Designing a minibinder for the UPF0102 protein J4F98_04005

The target was J4F98_04005, a UPF0102 protein from Acidobacteriota, and the sequence used may represent one domain of it. Its binding site combined a helical surface with neighbouring loops, including an arginine-rich tail carrying a tryptophan.

Target sequence: MSGAEAEQAAADLLRKSGHRIVGRNVDTVGGELDLITMDGDTLCFVEVKARFDPRFGGAAAAVDRRKRSRLVRAAEAYLSDPDRTPLRLGPCRFDVVAATWQPELGEWRFTHYPDAFTVDDTGRRSWL

Starting binder sequence: MTEKEKRIKELEIGIDAYLEIMIKSKASMDKINLKNIGKEFSEETRKEYDKYKSIFKKAQKERFKLWEELDDLEAQ

Modelled complex:
């Protein structure tokens, strides 16, 4: 399954859950963001993890420390645009959608992990 | 203190210093916006605003460079 296919499936899952898609494959000076959604009033930065193996722990284990820092930097850059000030002043969180292979069914299952990590988990003072 | 530990401390100091520059330049832009509610910026005011915006963007970019180096160093 390609990364683009995983991302589309993640977007579809989140729409069915009531999210509104705000952005896809957004490039920033801090890095790339896979999906940006609204869950009610909360802005969600969603990382899509293809080929996730749950045997190595939960969603937090799916995004290592370096990747968490990159995501925080990307979110900071995204929210630094003055046109996005209302979003910056509101709540945000970091989510993961992970694809897990189901051998018995021969199919991929996508699981949404809301609030998979926080800015505090990076150990750095943040603009956010 | 090892050379690695010295570099980590230098990076942490720099990351925080650039964050302070970002905070101060944003505060300057906010003051300009507050003074000009309901008005178009004069050319002089627009130049001043853009100066602080450039300072903010440059500080953020430099801060990200240092933060990335810190992550790489801590992964060793």
């Amino acid at each position: 399954m390609s990364g683009a296919e995983a991302e589309q499936a993640a977007a579809d899952l989140l729409r069915k859950s009531g999210h509104r898609i705000v952005g896809r494959n957004v490039d920033t000076v801090g890095g790339e963001l896979d999906l940006i959604t609204m869950d009610g009033d909360t802005l969600c930065f969603v990382e899509v993890k293809a080929r996730f193996d749950p045997r190595f722990g939960g969603a937090a284990a799916a995004v290592d420390r370096r990747k968490r820092s990159r995501l925080v930097r990307a979110a900071e850059a995204y929210l630094s645009d003055p046109d996005r000030t209302p979003l910056r002043l509101g709540p945000c969180r970091f989510d993961v959608v992970a694809a897990t292979w189901q051998p018995e069914l021969g199919e991929w299952r996508f699981t949404h992990y809301p609030d998979a990590f926080t800015v505090d988990d990076t150990g750095r003072r943040s603009w956010l | 203190m090892t050379e690695k530990e010295k570099r980590i401390k230098e990076l942490e100091i720099g990351i925080d210093a650039y964050l302070e520059i970002m905070i101060k330049s944003k505060a300057s832009m906010d003051k300009i916006n507050l003074k000009n509610i309901g008005k178009e910026f004069s050319e002089e005011t627009r130049k001043e605003y853009d100066k602080y915006k450039s300072i903010f963007k440059k500080a953020q970019k430099e801060r990200f460079k240092l933060w990335e180096e810190l992550d790489d160093l801590e992964a060793q």

The 76-residue binder met the target with two helices. Helix 1 lay mainly against the target's tail at Arg124, Arg125 and Trp127, while helix 2 ran along the target helix from Arg65 to Ser80 and also reached the tail. All structures and binding effects described here were computed, so however reasonable they look, they remain predictions.

1. The first variant combined Glu20 to Lys, Arg63 to Phe and Asp72 to Glu, and predicted affinity fell sharply. The original residues had formed salt bridges with target Arg125, Glu76 and Arg66, respectively. No reliable bound structure emerged, so the new contacts were unknown and no single mutation could be blamed.

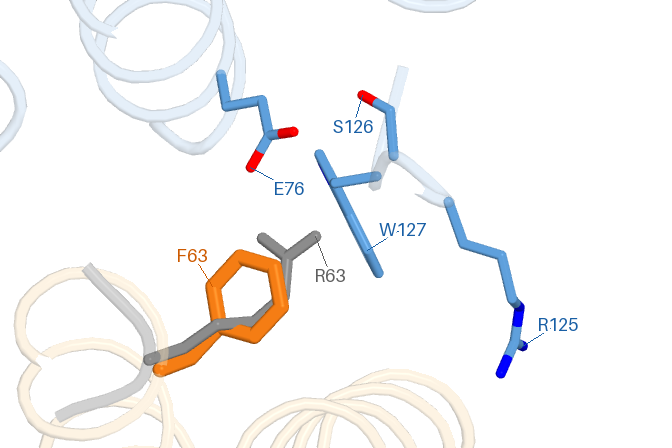
Arg63 to Phe, overlaid on the earlier pose, with the old side chain in gray, the new in orange, and target Glu76, Arg125, Ser126 and Trp127 in blue. Throughout, dashed lines are the polar contacts of just the one model drawn; the discussion ignores those that don't recur across predictions.

2. Glu12 to Lys, Met22 to Ile and Arg63 to Ala gave a much poorer predicted binder, with no dependable placement on the target. Glu12 had paired with target Arg124, and Met22 had rested against target Trp127. The charge reversal, the altered packing and the loss of the Arg63 salt bridge could all have contributed.

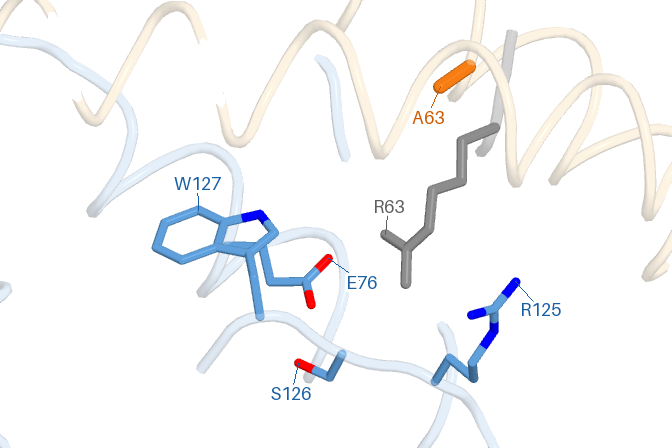
Arg63 to Ala beside target Glu76, Arg125, Ser126 and Trp127.

3. Arg63 to Ser, made alone, was predicted to be strongly deleterious. From helix 2, the arginine had linked two parts of the target, forming a salt bridge with Glu76 and a hydrogen bond to the backbone of Arg125. Serine, short and uncharged, probably could not span that gap, and no convincing complex was found.

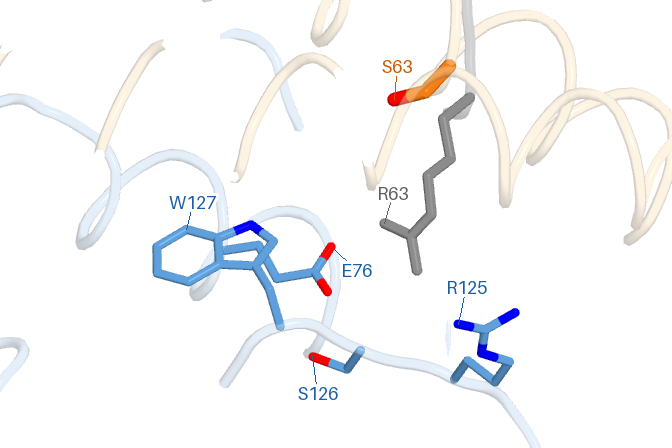
Arg63 to Ser with target Glu76 and tail residues Arg125 to Trp127.

4. With Glu20 to Ala, Asp72 to Tyr and Ala75 to Ser, the modelled interaction got weaker. Ala20 lost the salt bridge to target Arg125, and Tyr72 only grazed target Arg66, which the aspartate had paired with. Ser75 settled against that arginine and contacts appeared at target Pro82 and Asp83, apparently too little to offset removing acidic groups from a basic site.

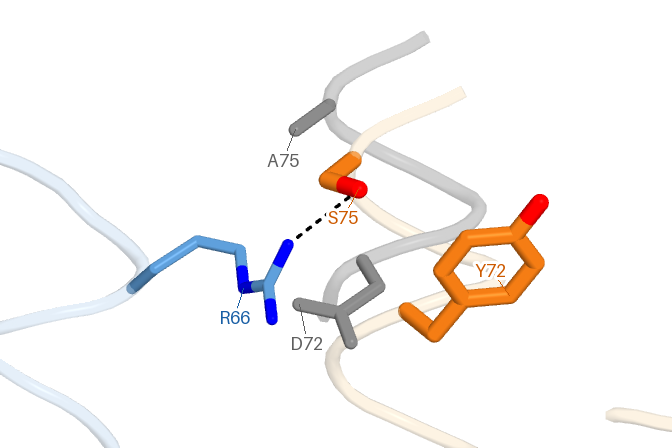
Ala75 to Ser and Asp72 to Tyr near target Arg66.

5. Asp16 to Thr, in helix 1, was predicted to be neutral and was not kept. The aspartate had only brushed target Arg125, and threonine made no lasting contact. Salt bridges from binder Glu12 to target Arg124 and binder Asp71 to target Arg65 also disappeared, suggesting that neither was essential.

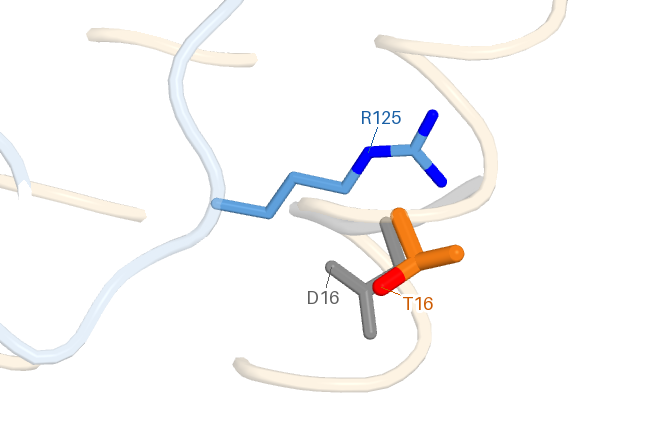
Asp16 to Thr beside target Arg125.

6. The predicted effect of Glu68 to Asp, in helix 2, was negative. Glutamate had scarcely reached target Arg73, whereas aspartate formed salt bridges with target Arg66 and Arg73. Binder Trp67 lost its packing against target Ser69, but the contacts did not clearly explain the decline.

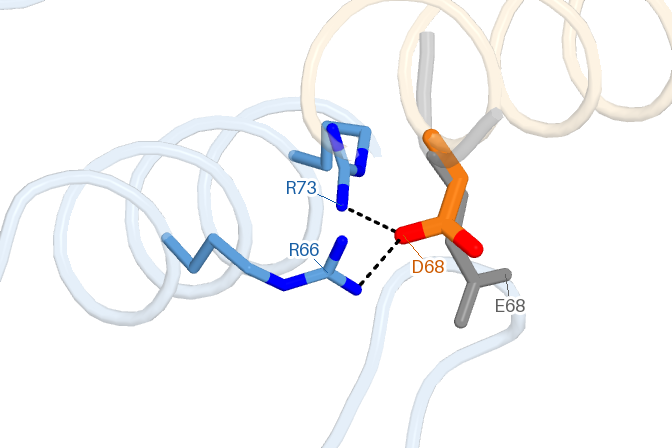
Glu68 to Asp with target Arg66 and Arg73.

7. Phe56 to Tyr, Gln60 to Thr and Glu68 to Gln together made the modelled interaction far weaker. Phe56 had packed against target Ser80 and Trp127, Gln60 had hydrogen-bonded to that serine, and Glu68 had been peripheral. An added hydroxyl at 56 or a shorter side chain at 60 may have disturbed this patch, but there was no trustworthy structure to check.

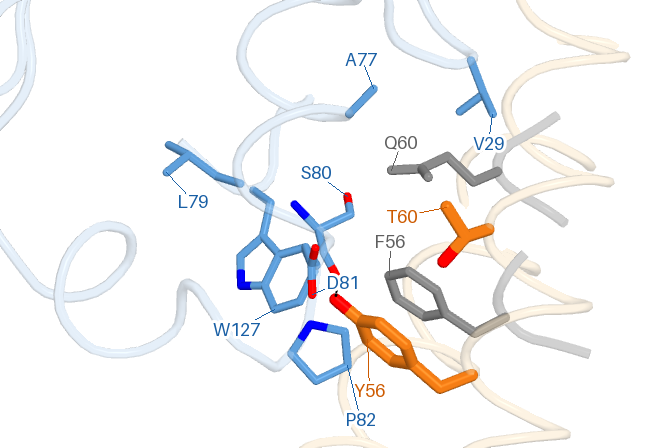
Phe56 to Tyr and Gln60 to Thr among target residues including Val29, Ala77, Ser80 and Trp127.

8. Leu19 to Glu, Met22 to Ile and Lys26 to His sent predicted affinity steeply down. All three original helix 1 residues had touched target Trp127, with Leu19 also lying against target Arg125. The variant could not be placed with confidence, perhaps because the tryptophan's nonpolar cradle had been reshaped and given an acidic group.

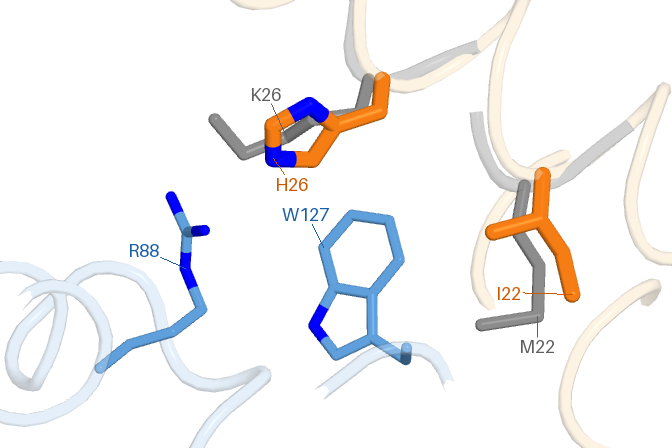
Lys26 to His and Met22 to Ile, overlaid on the earlier pose, with target Arg88 and Trp127.

9. The combination of Arg63 to Met, Glu74 to Phe and Ala75 to Val was a far poorer predicted binder, with no well-defined binding mode. Glu74 had formed salt bridges with target Arg65 and Arg124, while Ala75 had skimmed target Arg66. Methionine lacks arginine's charged tip, so the result fitted variant 3, although the other mutations may also have mattered.

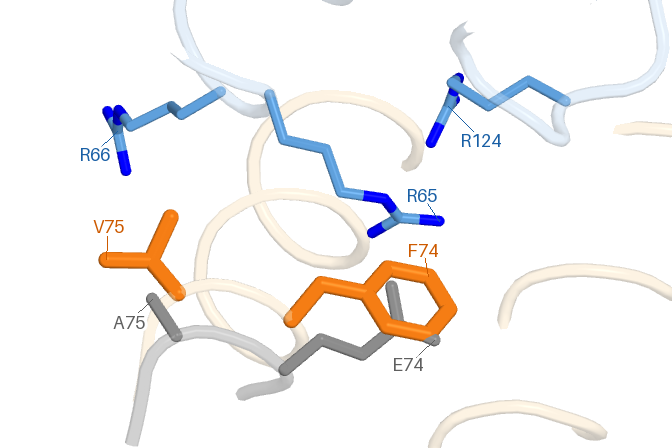
Glu74 to Phe and Ala75 to Val with target Arg65, Arg66 and Arg124.

10. With Ile23 to Asp, Lys26 to Arg and Glu74 to Arg, predicted affinity rose, and this variant replaced the start as the best design so far. Like the lysine, Arg26 lay against target Trp127 and near target Arg88, but it added packing on target Pro82 and hydrogen bonds to target Thr85 and the Ser80 backbone. Arginine's broad tip suits such multiple bonds. Position 23 remained marginal, while Arg74 gave up its salt bridges and sat near the like charge of target Arg65.

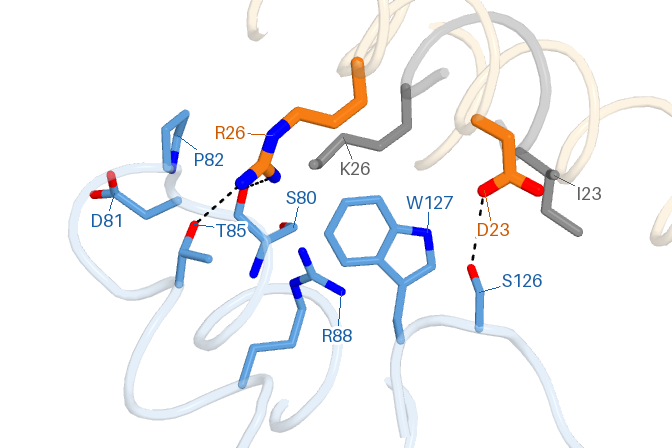
Lys26 to Arg and Ile23 to Asp with target residues including Ser80, Pro82, Thr85, Arg88 and Trp127.

11. Tyr49 to Ile, made on this new background, was predicted to be deleterious. The helix 2 tyrosine had made only glancing contact with target Pro82, and isoleucine made no steady contact. So small a difference left the outcome largely unexplained.

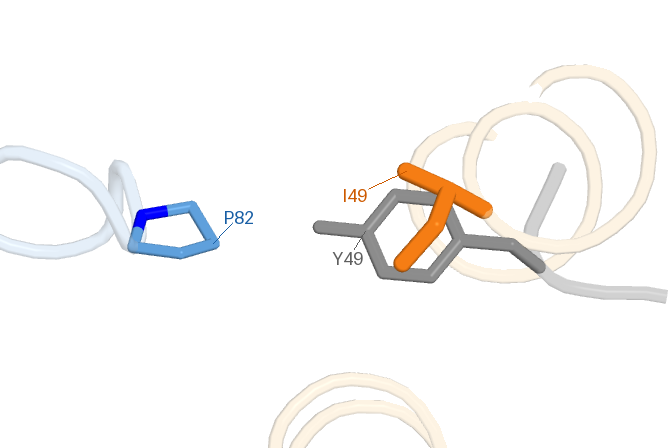
Tyr49 to Ile near target Pro82.

12. Reverting Arg74 to Glu made the modelled interaction stronger and gave the new best design so far. A positive charge beside target Arg65 gave way to a salt bridge with target Arg124, against which binder Leu70 packed again. The gain in variant 10 therefore probably came from Asp23, Arg26 or both, and both were carried forward.

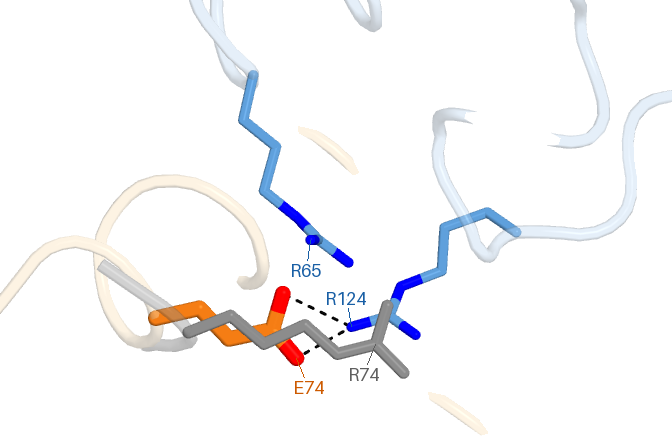
Arg74 to Glu with target Arg65 and Arg124.

13. Phe64 to Ser had a strongly negative predicted effect. The helix 2 ring had occupied a pocket formed by target Val29, Gly30, Arg73, Glu76 and Ala77. A small polar side chain would presumably leave that space empty, and no credible bound arrangement was obtained.

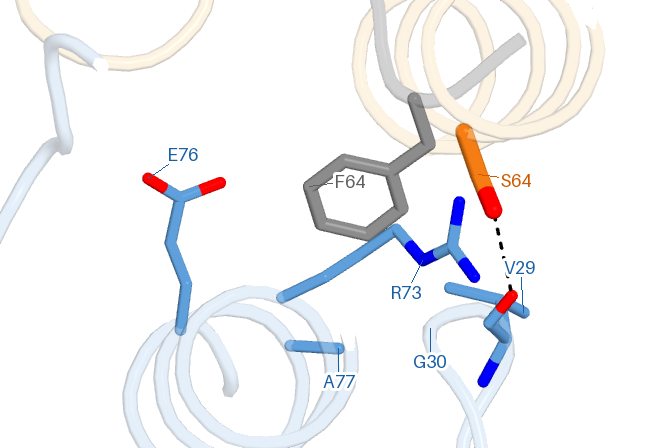
Phe64 to Ser amid target Val29, Gly30, Arg73, Glu76 and Ala77.

14. Phe64 to Leu produced a much poorer predicted binder. Leucine still touched target Val29, Gly30 and Arg73 but no longer reached target Glu76 or Ala77, and binder Met22 came away from target Trp127. Together with the serine result, this suggested that the pocket needed the ring's size and flat shape as well as hydrophobicity.

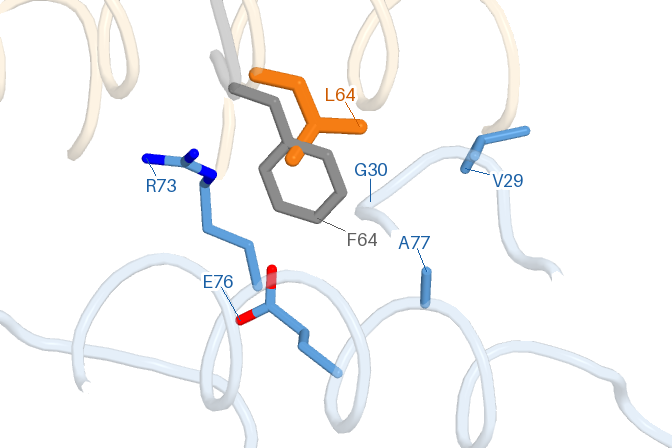
Phe64 to Leu amid target Val29, Gly30, Arg73, Glu76 and Ala77.

15. After Gln60 to Phe, predicted affinity fell a long way. In the best design so far, the glutamine had hydrogen-bonded to target Glu76 and packed against target Ala77. Phenylalanine could not make that bond and may have been too bulky, though the complex was too uncertain to show it.

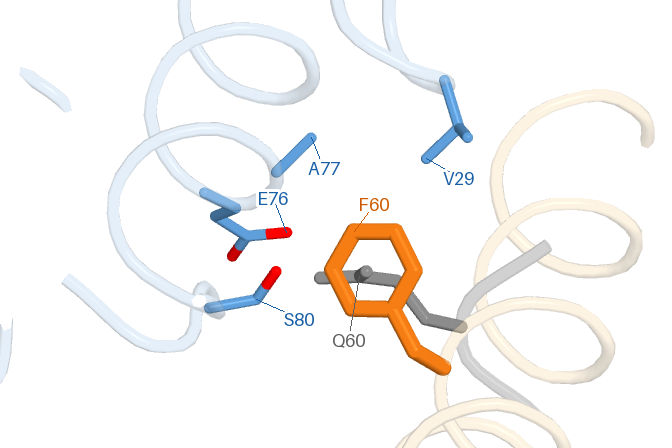
Gln60 to Phe with target Val29, Glu76, Ala77 and Ser80.

16. Glu12 to His, Arg26 to Glu and Glu68 to Arg were together predicted to be highly deleterious. His12 lost the salt bridge to target Arg124, and Arg68 brought a like charge near target Arg73. Glu26 traded the arginine's hydrogen bonds for salt bridges with target Arg88 and Arg125. The binder shifted, taking its Leu19 and Met22 off target Trp127, and the new charge pairs apparently could not compensate.

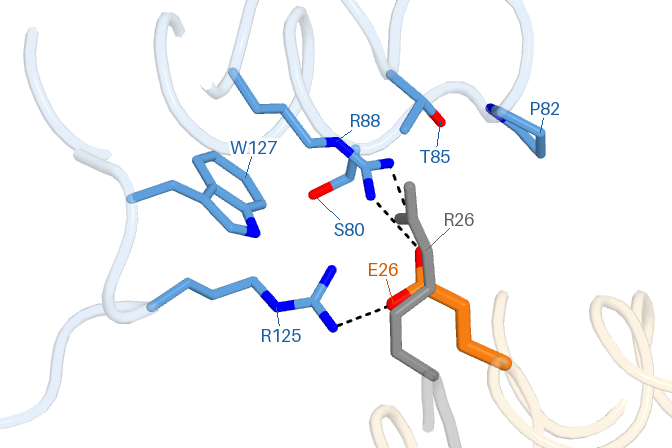
Arg26 to Glu with target Ser80, Pro82, Thr85, Arg88, Arg125 and Trp127.

17. Leu19 to Lys left the modelled interaction much weaker and the binder's position unresolved. Leucine had nestled against target Arg125 and Trp127. Lysine probably offered a poorer nonpolar surface while bringing positive charge to an already basic tail.

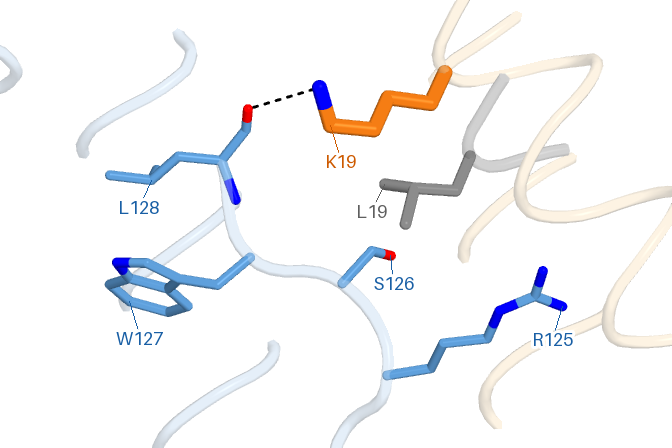
Leu19 to Lys beside target Arg125, Ser126, Trp127 and Leu128.

18. Lys57 to Tyr yielded a better predicted binder, which became the best design so far. The helix 2 lysine had no persistent partner on the target, whereas tyrosine hydrogen-bonded to the backbone of target Ser80. Its rigid ring may have held the hydroxyl in place, outweighing the lost contacts of binder Gln60 with target Glu76 and binder Lys61 with target Val29.

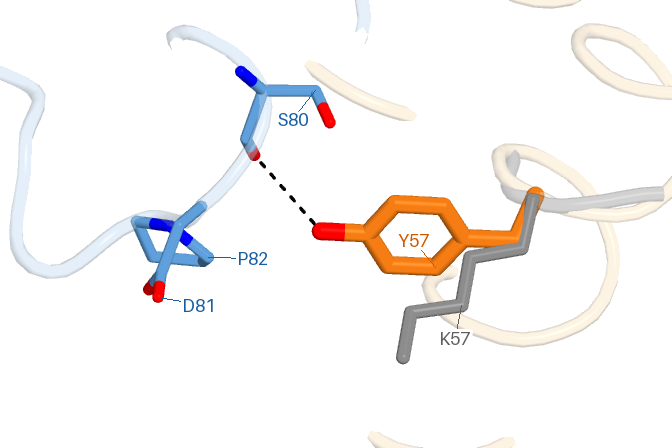
Lys57 to Tyr with target Ser80, Asp81 and Pro82.

19. For Leu19 to Val, the predicted effect was negative. Valine kept the contact with target Arg125 but lost the one with target Trp127, probably because it was too short. The cost was smaller than with lysine, consistent with a position that favored both nonpolar character and reach.

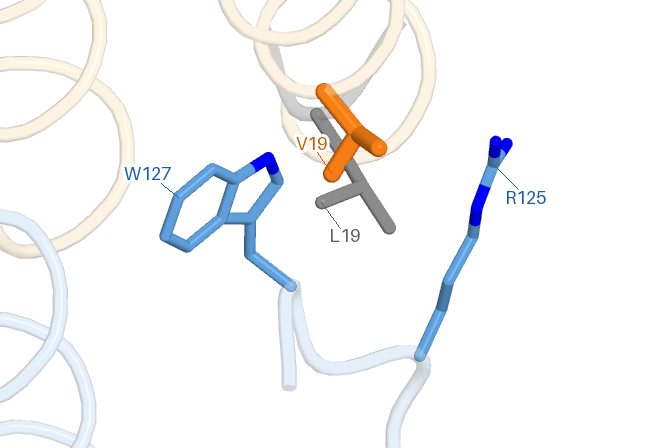
Leu19 to Val beside target Arg125 and Trp127.

The best design overall was variant 18, a far better predicted binder than the start, with a confidently modelled interface. It carried Ile23 to Asp, Lys26 to Arg and Lys57 to Tyr.

Final binder sequence: MTEKEKRIKELEIGIDAYLEIMDKSRASMDKINLKNIGKEFSEETRKEYDKYKSIFYKAQKERFKLWEELDDLEAQ

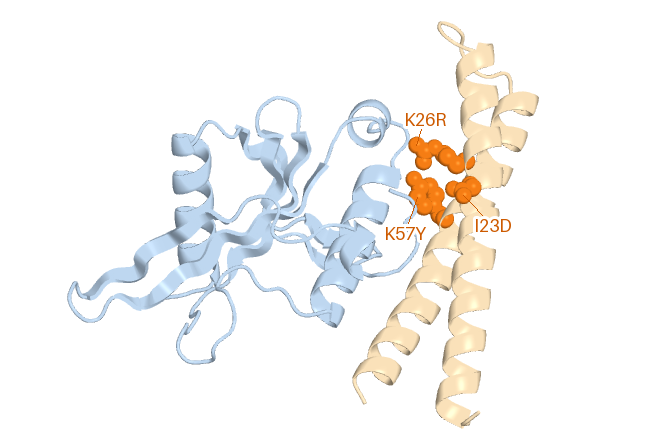
The final complex, with the target in pale blue, the binder in pale orange and side chains that differ from the start as orange spheres.

The predictions favored a binder anchored by Arg63, linking target Glu76 to the tail's backbone, and Phe64, filling the pocket between target Val29 and Ala77. Around target Trp127 they favored nonpolar packing from Leu19, accompanied by Met22 and Phe56, which were never changed alone. Binder Trp67 and Asp71 also lay against the target helix but went untested.

The predicted gains came with hydrogen bond donors reaching the target's Ser80 backbone, namely Tyr57 and probably Arg26, and with an acidic residue at binder position 74 facing the target's arginines. The changes to avoid were shrinking binder positions 19, 63 or 64, putting a bulky ring at 60, and placing positive charge at 19 or 74. Extra salt bridges alone did not ensure higher predicted affinity.